Our target is a polyketide cyclase from Actinomycetes, possibly just one domain of the protein. The site is a largely hydrophobic surface formed by helices, strands and loops, with a few charged side chains among them.

The target's sequence: MLTVEVTEVIACTPDELLEFAMDPERYAEVDTKIRPVVWVRREGNVTEFKFRSKLAGLPGPPTVSRMTLTPGKRVDVALAPPPANKMTRLASNFTASFVCTPVDGGTQLVRTLNFDFKPFIGWLAEPMLRKWLNKDVRDEVRLAKAYLERDRT

The starting design, a 67-residue minibinder with two helices: NGSSSSSSSFILKIKIQYVIDFAEEAKAVLEADKEEEDEDDEDEYEDEEEEYFDVVRFLLLLLLRLL

The predicted pose of the binder on its target:
Amino acid sequence: MLTVEVTEVIACTPDELLEFAMDPERYAEVDTKIRPVVWVRREGNVTEFKFRSKLAGLPGPPTVSRMTLTPGKRVDVALAPPPANKMTRLASNFTASFVCTPVDGGTQLVRTLNFDFKPFIGWLAEPMLRKWLNKDVRDEVRLAKAYLERDRT
Amino acid sequence: NGSSSSSSSFILKIKIQYVIDFAEEAKAVLEADKEEEDEDDEDEYEDEEEEYFDVVRFLLLLLLRLL
Repeated sequence: MLTVEVTEVIACTPDELLEFAMDPERYAEVDTKIRPVVWVRREGNVTEFKFRSKLAGLPGPPTVSRMTLTPGKRVDVALAPPPANKMTRLASNFTASFVCTPVDGGTQLVRTLNFDFKPFIGWLAEPMLRKWLNKDVRDEVRLAKAYLERDRT
Repeated sequence: NGSSSSSSSFILKIKIQYVIDFAEEAKAVLEADKEEEDEDDEDEYEDEEEEYFDVVRFLLLLLLRLL
């Protein structure tokens, strides 16, 4: 399993951060891996969205993700269940999270991505993807921080 | 095949064979789903077929990046 984790403090409320994460069209401004977003559907604290995935500059399969908001606490991301993602699931599974903790100066975000590749795909790609993803997710969180802090002093 | 004149060439051939084996297994799933398709499910099959090609394409592009 390939796990990437980035921690950052952002001068915003947990609700501001988590609602940004729950809005894929806005979040795609800071996350190149989900561009372009094809459609979004939100019902309460659950957002589903389809996007053309991109990893390490390479076009990936179309993907449908499901995000579940726990208000003030976290957003959990997984692949939408079958019949969506049926071919992608033969090669890998994906989960991720945004976990918020209030701190002095704002919100501590722990952003985590987990890729559970089939062994041969992991052997094939994991060292390069680990290096690229560590940089990409750090850049993503840095841009998210800048976005969320834009109108604050 | 058993060409192993260099370690890099041998490892690349193994990686390519794994992608081919995955593509064959995934295509069998796609064809099984096609046999269960009726007229009302045709759009779902076309999306699954697109996903199949895009997964295989990603794996092939990943191999090329490693060259």

Every structure and outcome here comes from a model, so the effects are plausible but untested predictions. Swaps always belong to the binder, and the residues they touch belong to the target.

We begin with p.Glu44Asp, p.Glu50Arg and p.Glu51Leu, in the binder's second helix. Glu44 touches Pro83, and Glu50 forms a salt bridge with Arg52. Glu51 rests against Asn85 and Met87, and hydrogen-bonds to the backbone of Lys86, Met87 and Thr88 and to the Thr88 side chain. The mutant is expected to be a far weaker binder, and the model cannot place it reliably. Leucine cannot make those hydrogen bonds, and the new arginine may repel the target's Arg52.

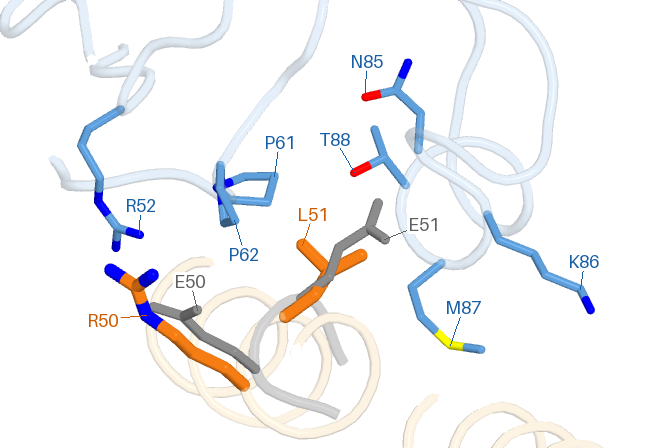
The swaps p.Glu51Leu and p.Glu50Arg near target Arg52 and Asn85 to Thr88, with old side chains gray, new ones orange and target residues blue. In every panel, a dashed line is a polar contact in that particular model; a bond that most other predictions lack is treated as absent in the text.

Back on the starting design, p.Glu48Asn removes a glutamate lying against Met87, while p.Glu50Gln and p.Glu51Ser alter the Arg52 partner and the hydrogen-bonding glutamate. Together they are predicted to be very harmful, leaving no dependable pose. These replacements are polar but uncharged, so polarity alone seems insufficient here.

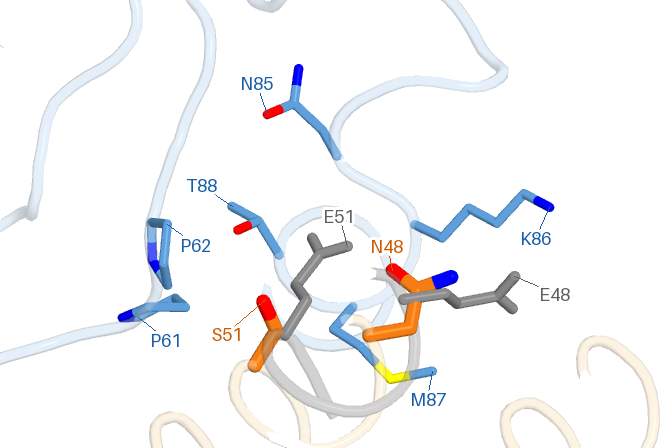
The swaps p.Glu51Ser and p.Glu48Asn beside target Asn85 to Thr88.

Now consider p.Ile16Leu, p.Tyr18Val and p.Leu63Ala. Ile16 has no steady contact, Tyr18 in the first helix leans on Phe120 and Trp123, and Leu63 in the second meets Leu124. This mutant is expected to be a stronger binder, and all three swaps enter the working design. Val18 keeps the tyrosine's partners, Ala63 only grazes Leu124, and Leu16 still makes no steady contact. The binder's Phe22 trades Phe120 for Ile121, and its Leu59 gains Leu124. Smaller side chains may let the helices settle differently, though no single swap can take the credit.

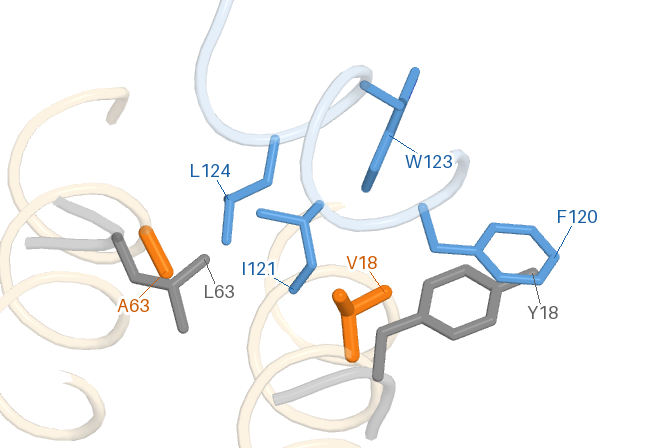
The swaps p.Tyr18Val and p.Leu63Ala with target Phe120, Ile121, Trp123 and Leu124.

On that background come p.Glu50Gln, p.Glu51Pro and p.Arg65Met. The glutamates face Arg52 and the stretch from Asn85 to Thr88, while Arg65, in the binder's tail, touches Leu58. The prediction is a much weaker binder with no clear placement. Proline gives up the side-chain hydrogen bonds and probably distorts the helix too.

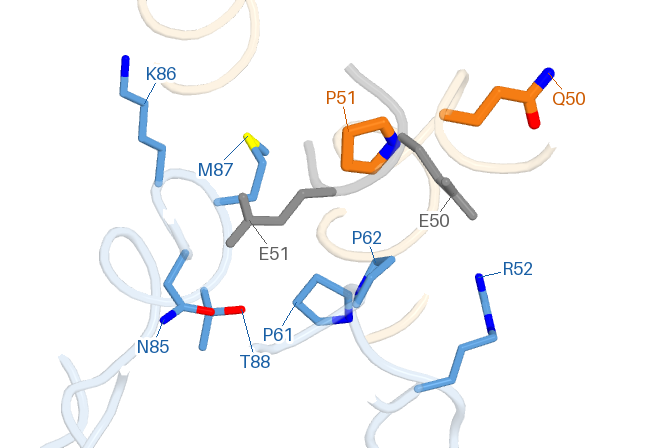
The swaps p.Glu51Pro and p.Glu50Gln near target Arg52 and Asn85 to Thr88.

The next mutant combines p.Lys15Leu, p.Leu30Val and p.Glu51Asn. Lys15 lies along Trp123 and Leu124, Leu30 brushes Met87, and Glu51 holds its hydrogen bonds around Thr88. These swaps are predicted to do great harm, and the pose becomes uncertain. Asparagine is shorter than glutamate and neutral, so it may serve the target's backbone poorly.

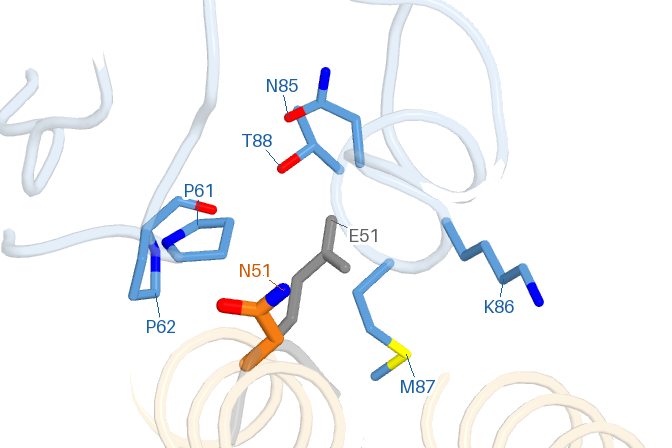
The swap p.Glu51Asn beside target Lys86, Met87 and Thr88.

With p.Glu48Ile, p.Tyr52Arg and p.Leu62Ile, we change two neighbors of Met87 and a leucine touching Leu58 and Ala125. We expect a far weaker binder, for which the model settles on no pose. Replacing an aromatic ring with a positive charge beside the target's methionine is a possible cause.

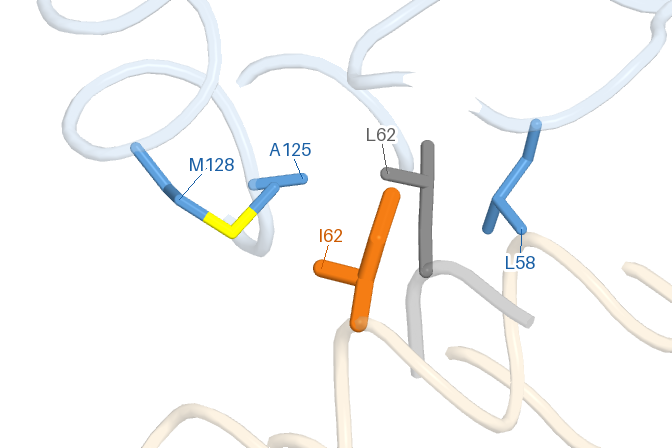
The swap p.Leu62Ile with target Leu58, Ala125 and Met128.

Take p.Ile14Asn, p.Asp47Ser and p.Phe58Ala. Ile14 touches Trp123, Asp47 has no regular partner, and Phe58 sits against Leu55, Leu58 and Gly60. The combination is predicted to be severely harmful, with no trustworthy complex. It likely strips hydrophobic packing from both binder helices at once.

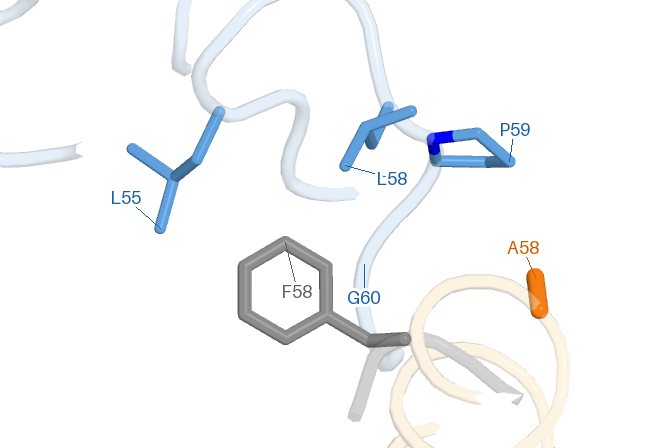
The swap p.Phe58Ala against target Leu55, Leu58, Pro59 and Gly60.

Then come p.Phe22Val, p.Glu48Gln and p.Ala63Val. Phe22 nestles among Leu90, Ala91 and Ile121, Glu48 touches Met87, and Ala63 skims Leu124. A much weaker binder is expected, and its position is unresolved. Valine is probably too short to bridge the target helices as the phenyl ring does.

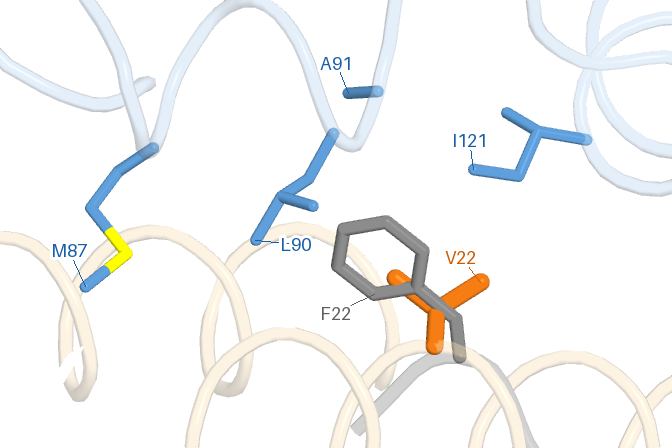
The swap p.Phe22Val among target Leu90, Ala91 and Ile121.

In p.Lys15Asn, p.Glu50Gln and p.Glu51Leu, the old side chains meet Trp123 and Leu124, Arg52, and Asn85 to Thr88, respectively. The set is predicted to be very harmful and yields no convincing pose. Position 50 is neutral this time, which suggests that losing the glutamates' bonds is costly even without added repulsion.

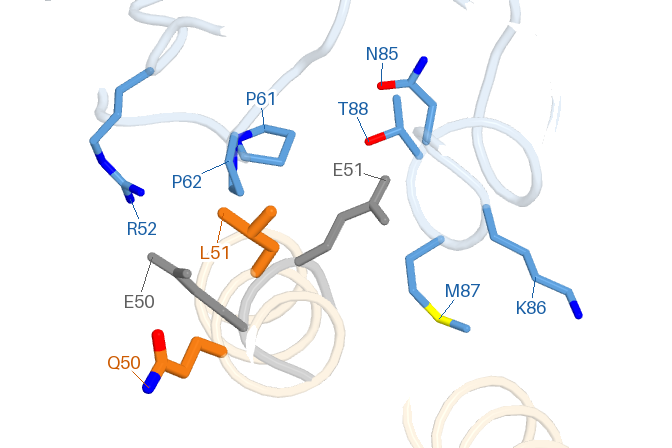
The swaps p.Glu51Leu and p.Glu50Gln near target Arg52 and Asn85 to Thr88.

Next are p.Glu48Arg, p.Asp54Ser and p.Leu66Ser. Glu48 touches Met87, Asp54 lies on Pro61 and Pro62, and Leu66 in the tail reaches Met128. The swaps are predicted to be harmless, with about the same result, and are not carried forward. Arg48 touches Lys86 as well as Met87, Ser54 keeps only Pro61, and Ser66 has no steady partner. Elsewhere, the binder's Val18 loses Trp123, its Val55 loses Met87, and its Glu51 drops the bond to the Lys86 backbone. These three swapped positions seem forgiving, perhaps because arginine's long stem can pack as glutamate's does and the other contacts are minor.

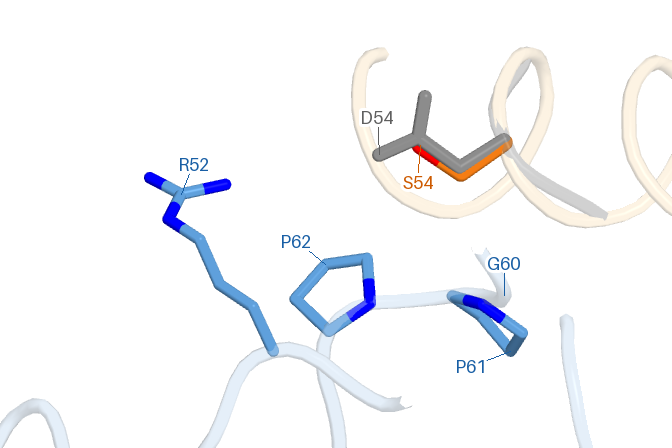
The swap p.Asp54Ser beside target Arg52, Pro61 and Pro62.

We turn to p.Ala26Lys, p.Leu30Ile and p.Phe58Pro. Ala26 lightly touches Met87 and Leu90, Leu30 grazes Met87, and Phe58 covers Leu55, Leu58 and Gly60. This mutant is expected to be a far weaker binder, without a defined pose. Proline removes the ring and may kink the helix, while lysine could crowd a hydrophobic spot.

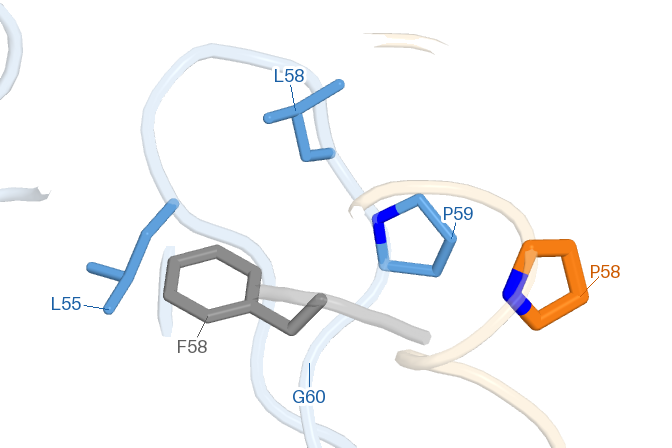
The swap p.Phe58Pro against target Leu55, Leu58 and Gly60.

Another mutant carries p.Phe22Leu, p.Ala26Pro and p.Asp54Glu. Phe22 and Ala26 share Leu90, the ring also reaching Ala91 and Ile121, and Asp54 meets Pro61 and Pro62. The predicted harm is large, and no reliable arrangement emerges. A smaller side chain followed by a proline one turn later could undo the first helix's packing.

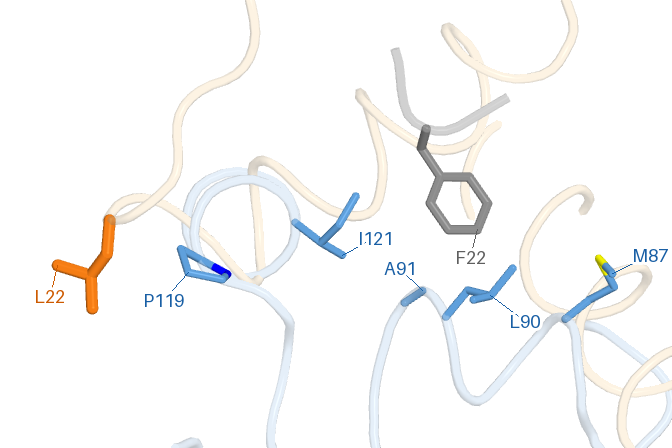
The swap p.Phe22Leu near target Met87, Leu90, Ala91 and Ile121.

What about p.Lys15Asn, p.Phe58Leu and p.Leu59Ile? Lys15 touches Trp123 and Leu124, Phe58 contacts Leu55, Leu58 and Gly60, and Leu59 meets Ile121 and Leu124. The model expects a much weaker binder and cannot position it with confidence. The second helix stays hydrophobic, so side-chain shape may matter there, although shortening Lys15 could also be responsible.

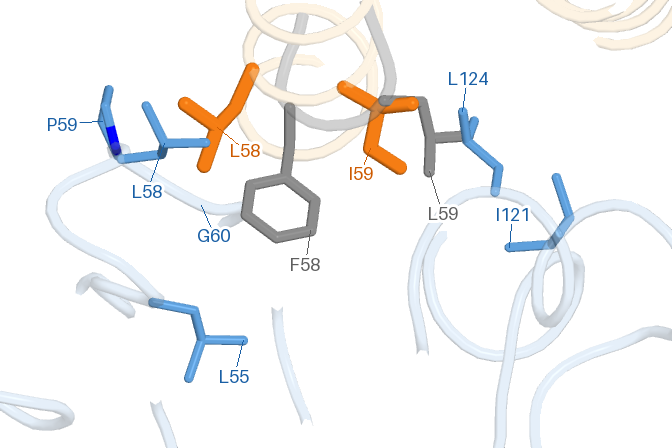
The swaps p.Phe58Leu and p.Leu59Ile with target Leu55, Leu58, Ile121 and Leu124.

Now we have p.Asp33Ser, p.Glu50Lys and p.Leu66Ile. Asp33 forms a salt bridge with Lys86, Glu50 pairs with Arg52, and Leu66 touches Met128. These are predicted to be highly harmful, leaving the binding mode unclear. The likely trouble is electrostatic: both salt bridges are removed, and a lysine would face the target's arginine.

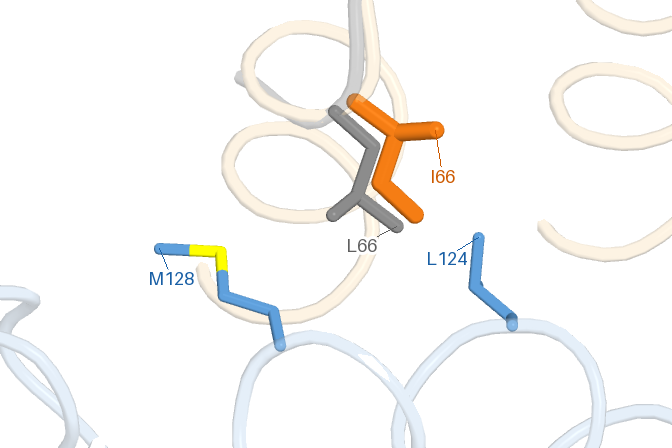
The swap p.Leu66Ile near target Leu124 and Met128.

The swaps p.Phe22Leu, p.Arg57Gln and p.Leu61Met replace the ring against Leu90, Ala91 and Ile121, an arginine on Pro59, and a leucine on Leu58 and Pro59. The result is expected to be a far weaker binder, with no credible pose. No proline is introduced here, which adds to the suspicion that leucine cannot stand in for the binder's Phe22.

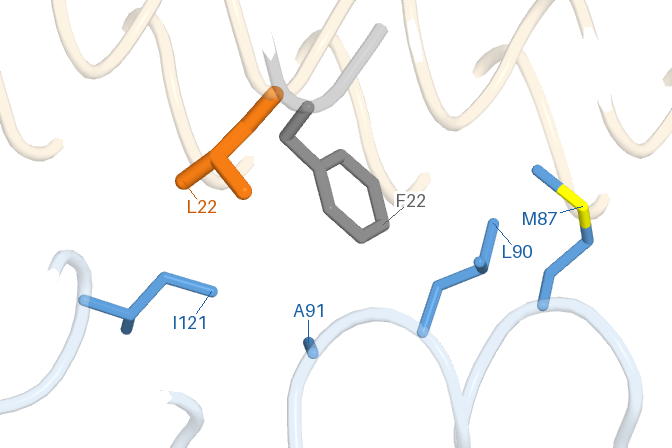
The swap p.Phe22Leu among target Leu90, Ala91 and Ile121.

Consider p.Glu51Asp, p.Arg65Lys and p.Leu66Ser. Glu51 bonds to Lys86, Met87 and Thr88, while Arg65 and Leu66 touch Leu58 and Met128, respectively. The mutant is expected to be a weaker binder and is set aside. Asp51 still touches Met87, but the hydrogen bonds are gone. Lys65 contacts Leu58 and Met128 and bonds to the Ala56 backbone, while Ser66 only brushes Met128. The binder's Val18 gains Ile121 and its Phe58 gains Pro61, but its Leu59 loses Leu124. Since Ser66 was tolerated earlier, the likeliest cause is aspartate, which keeps the charge but lacks the reach.

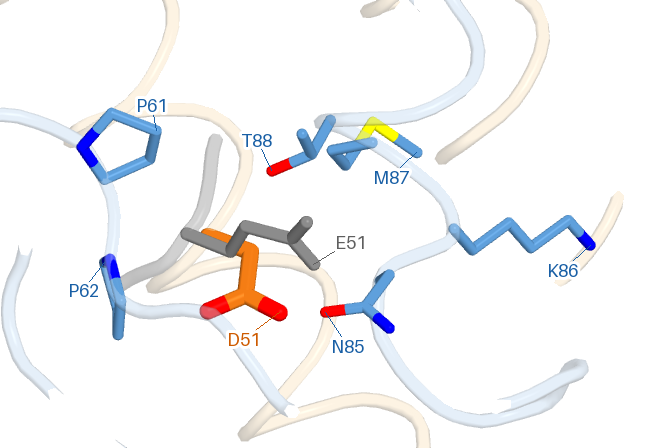
The swap p.Glu51Asp beside target Asn85, Lys86, Met87 and Thr88.

With p.Ala26Glu, p.Glu48Asp and p.Phe58Arg, we alter two residues near Met87 and the ring on Leu55, Leu58 and Gly60. The prediction is serious harm and no settled pose. Charges at binder positions 26 and 58 probably suit their hydrophobic surroundings badly.

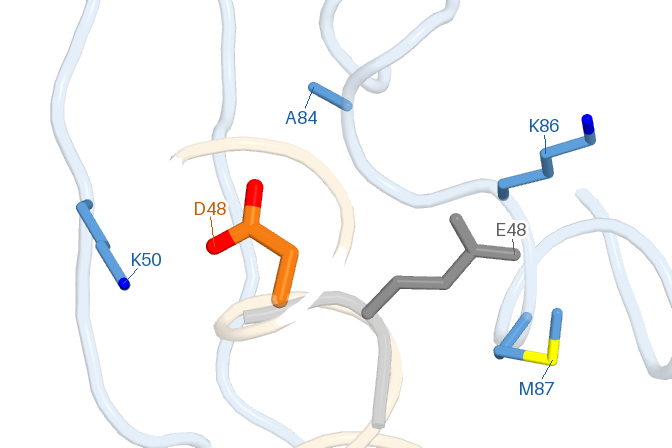
The swap p.Glu48Asp near target Lys50, Lys86 and Met87.

Next come p.Phe22Gln, p.Asp47Ala and p.Arg57Leu. Phe22 contacts Leu90, Ala91 and Ile121, Asp47 has no lasting contact, and Arg57 lies on Pro59. A much weaker binder is expected, one the model cannot place securely. A polar amide is presumably a poor substitute for the ring in that greasy patch.

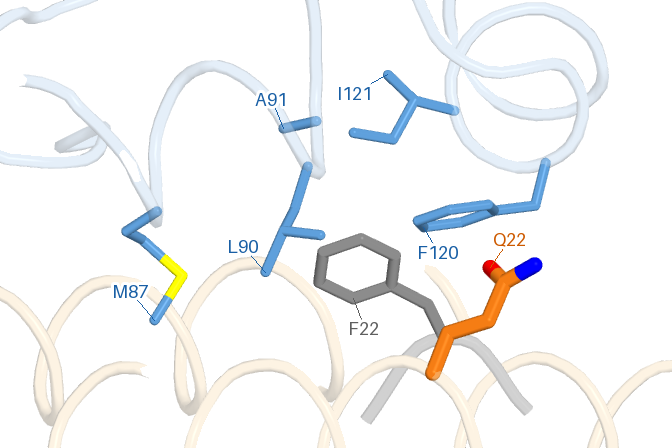
The swap p.Phe22Gln among target Leu90, Ala91, Phe120 and Ile121.

Now take p.Glu37Ala, p.Tyr45Phe and p.Leu62Ile. Neither Glu37, in the connecting loop, nor Tyr45, in the second helix, steadily touches the target, while Leu62 meets Leu58 and Ala125. The swaps are predicted to be helpful and join the working design. Ile62 keeps those partners and adds Leu124 and Met128, so its branched shape may fit better. Ala37 and Phe45 still make no steady contact, and contacts cannot explain any part they play. The earlier setback with p.Leu62Ile therefore probably came from its companion swaps.

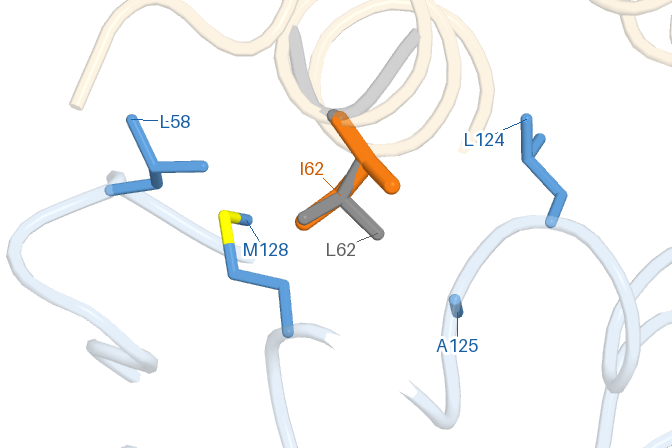
The swap p.Leu62Ile with target Leu58, Leu124, Ala125 and Met128.

This is the best design overall, carrying p.Ile16Leu, p.Tyr18Val, p.Glu37Ala, p.Tyr45Phe, p.Leu62Ile and p.Leu63Ala. It is expected to be a far stronger binder than the start, and its interface is modelled with confidence.

Its sequence: NGSSSSSSSFILKIKLQVVIDFAEEAKAVLEADKEEADEDDEDEFEDEEEEYFDVVRFLLLIALRLL

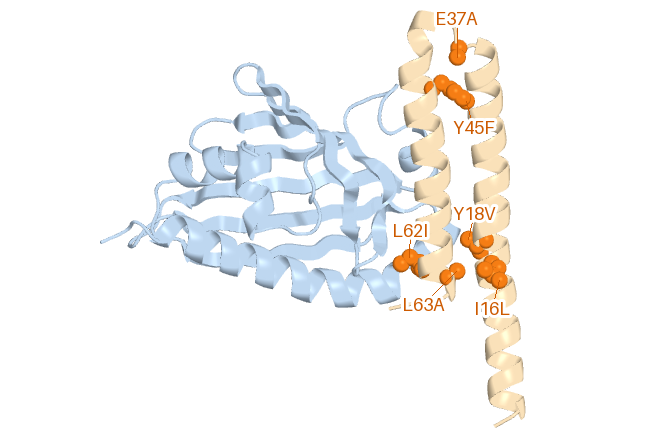
The whole final complex, with the target pale blue, the binder pale orange and side chains that differ from the start as orange spheres.

So what does this target want? Because swaps always came in threes, each position's role is an inference. The predictions favor glutamate at binder position 51, long enough to hydrogen-bond with the target from Lys86 to Thr88. They favor phenylalanine at 22, against Leu90, Ala91 and Ile121, and at 58, against Leu55, Leu58 and Gly60. Every mutant changing one of these three is predicted to be weaker.

Around them, the favored binder offers aliphatic surface: Ile14, the stem of Lys15 and Val18 on the target's Trp123, and Leu59 and Ile62 on its Leu124, with a small alanine at 63. The binder's Val29, Tyr52 and Val55 surround the target's Met87. Its acidic Glu25, Asp33 and Glu50 pair with the target's Lys118, Lys86 and Arg52, respectively, while binder positions 48, 54 and 66 accept some change. The predictions argue against shortening or neutralizing the binder's Glu51, shrinking either key phenylalanine, putting prolines in its helices, or setting charges against the hydrophobic patches.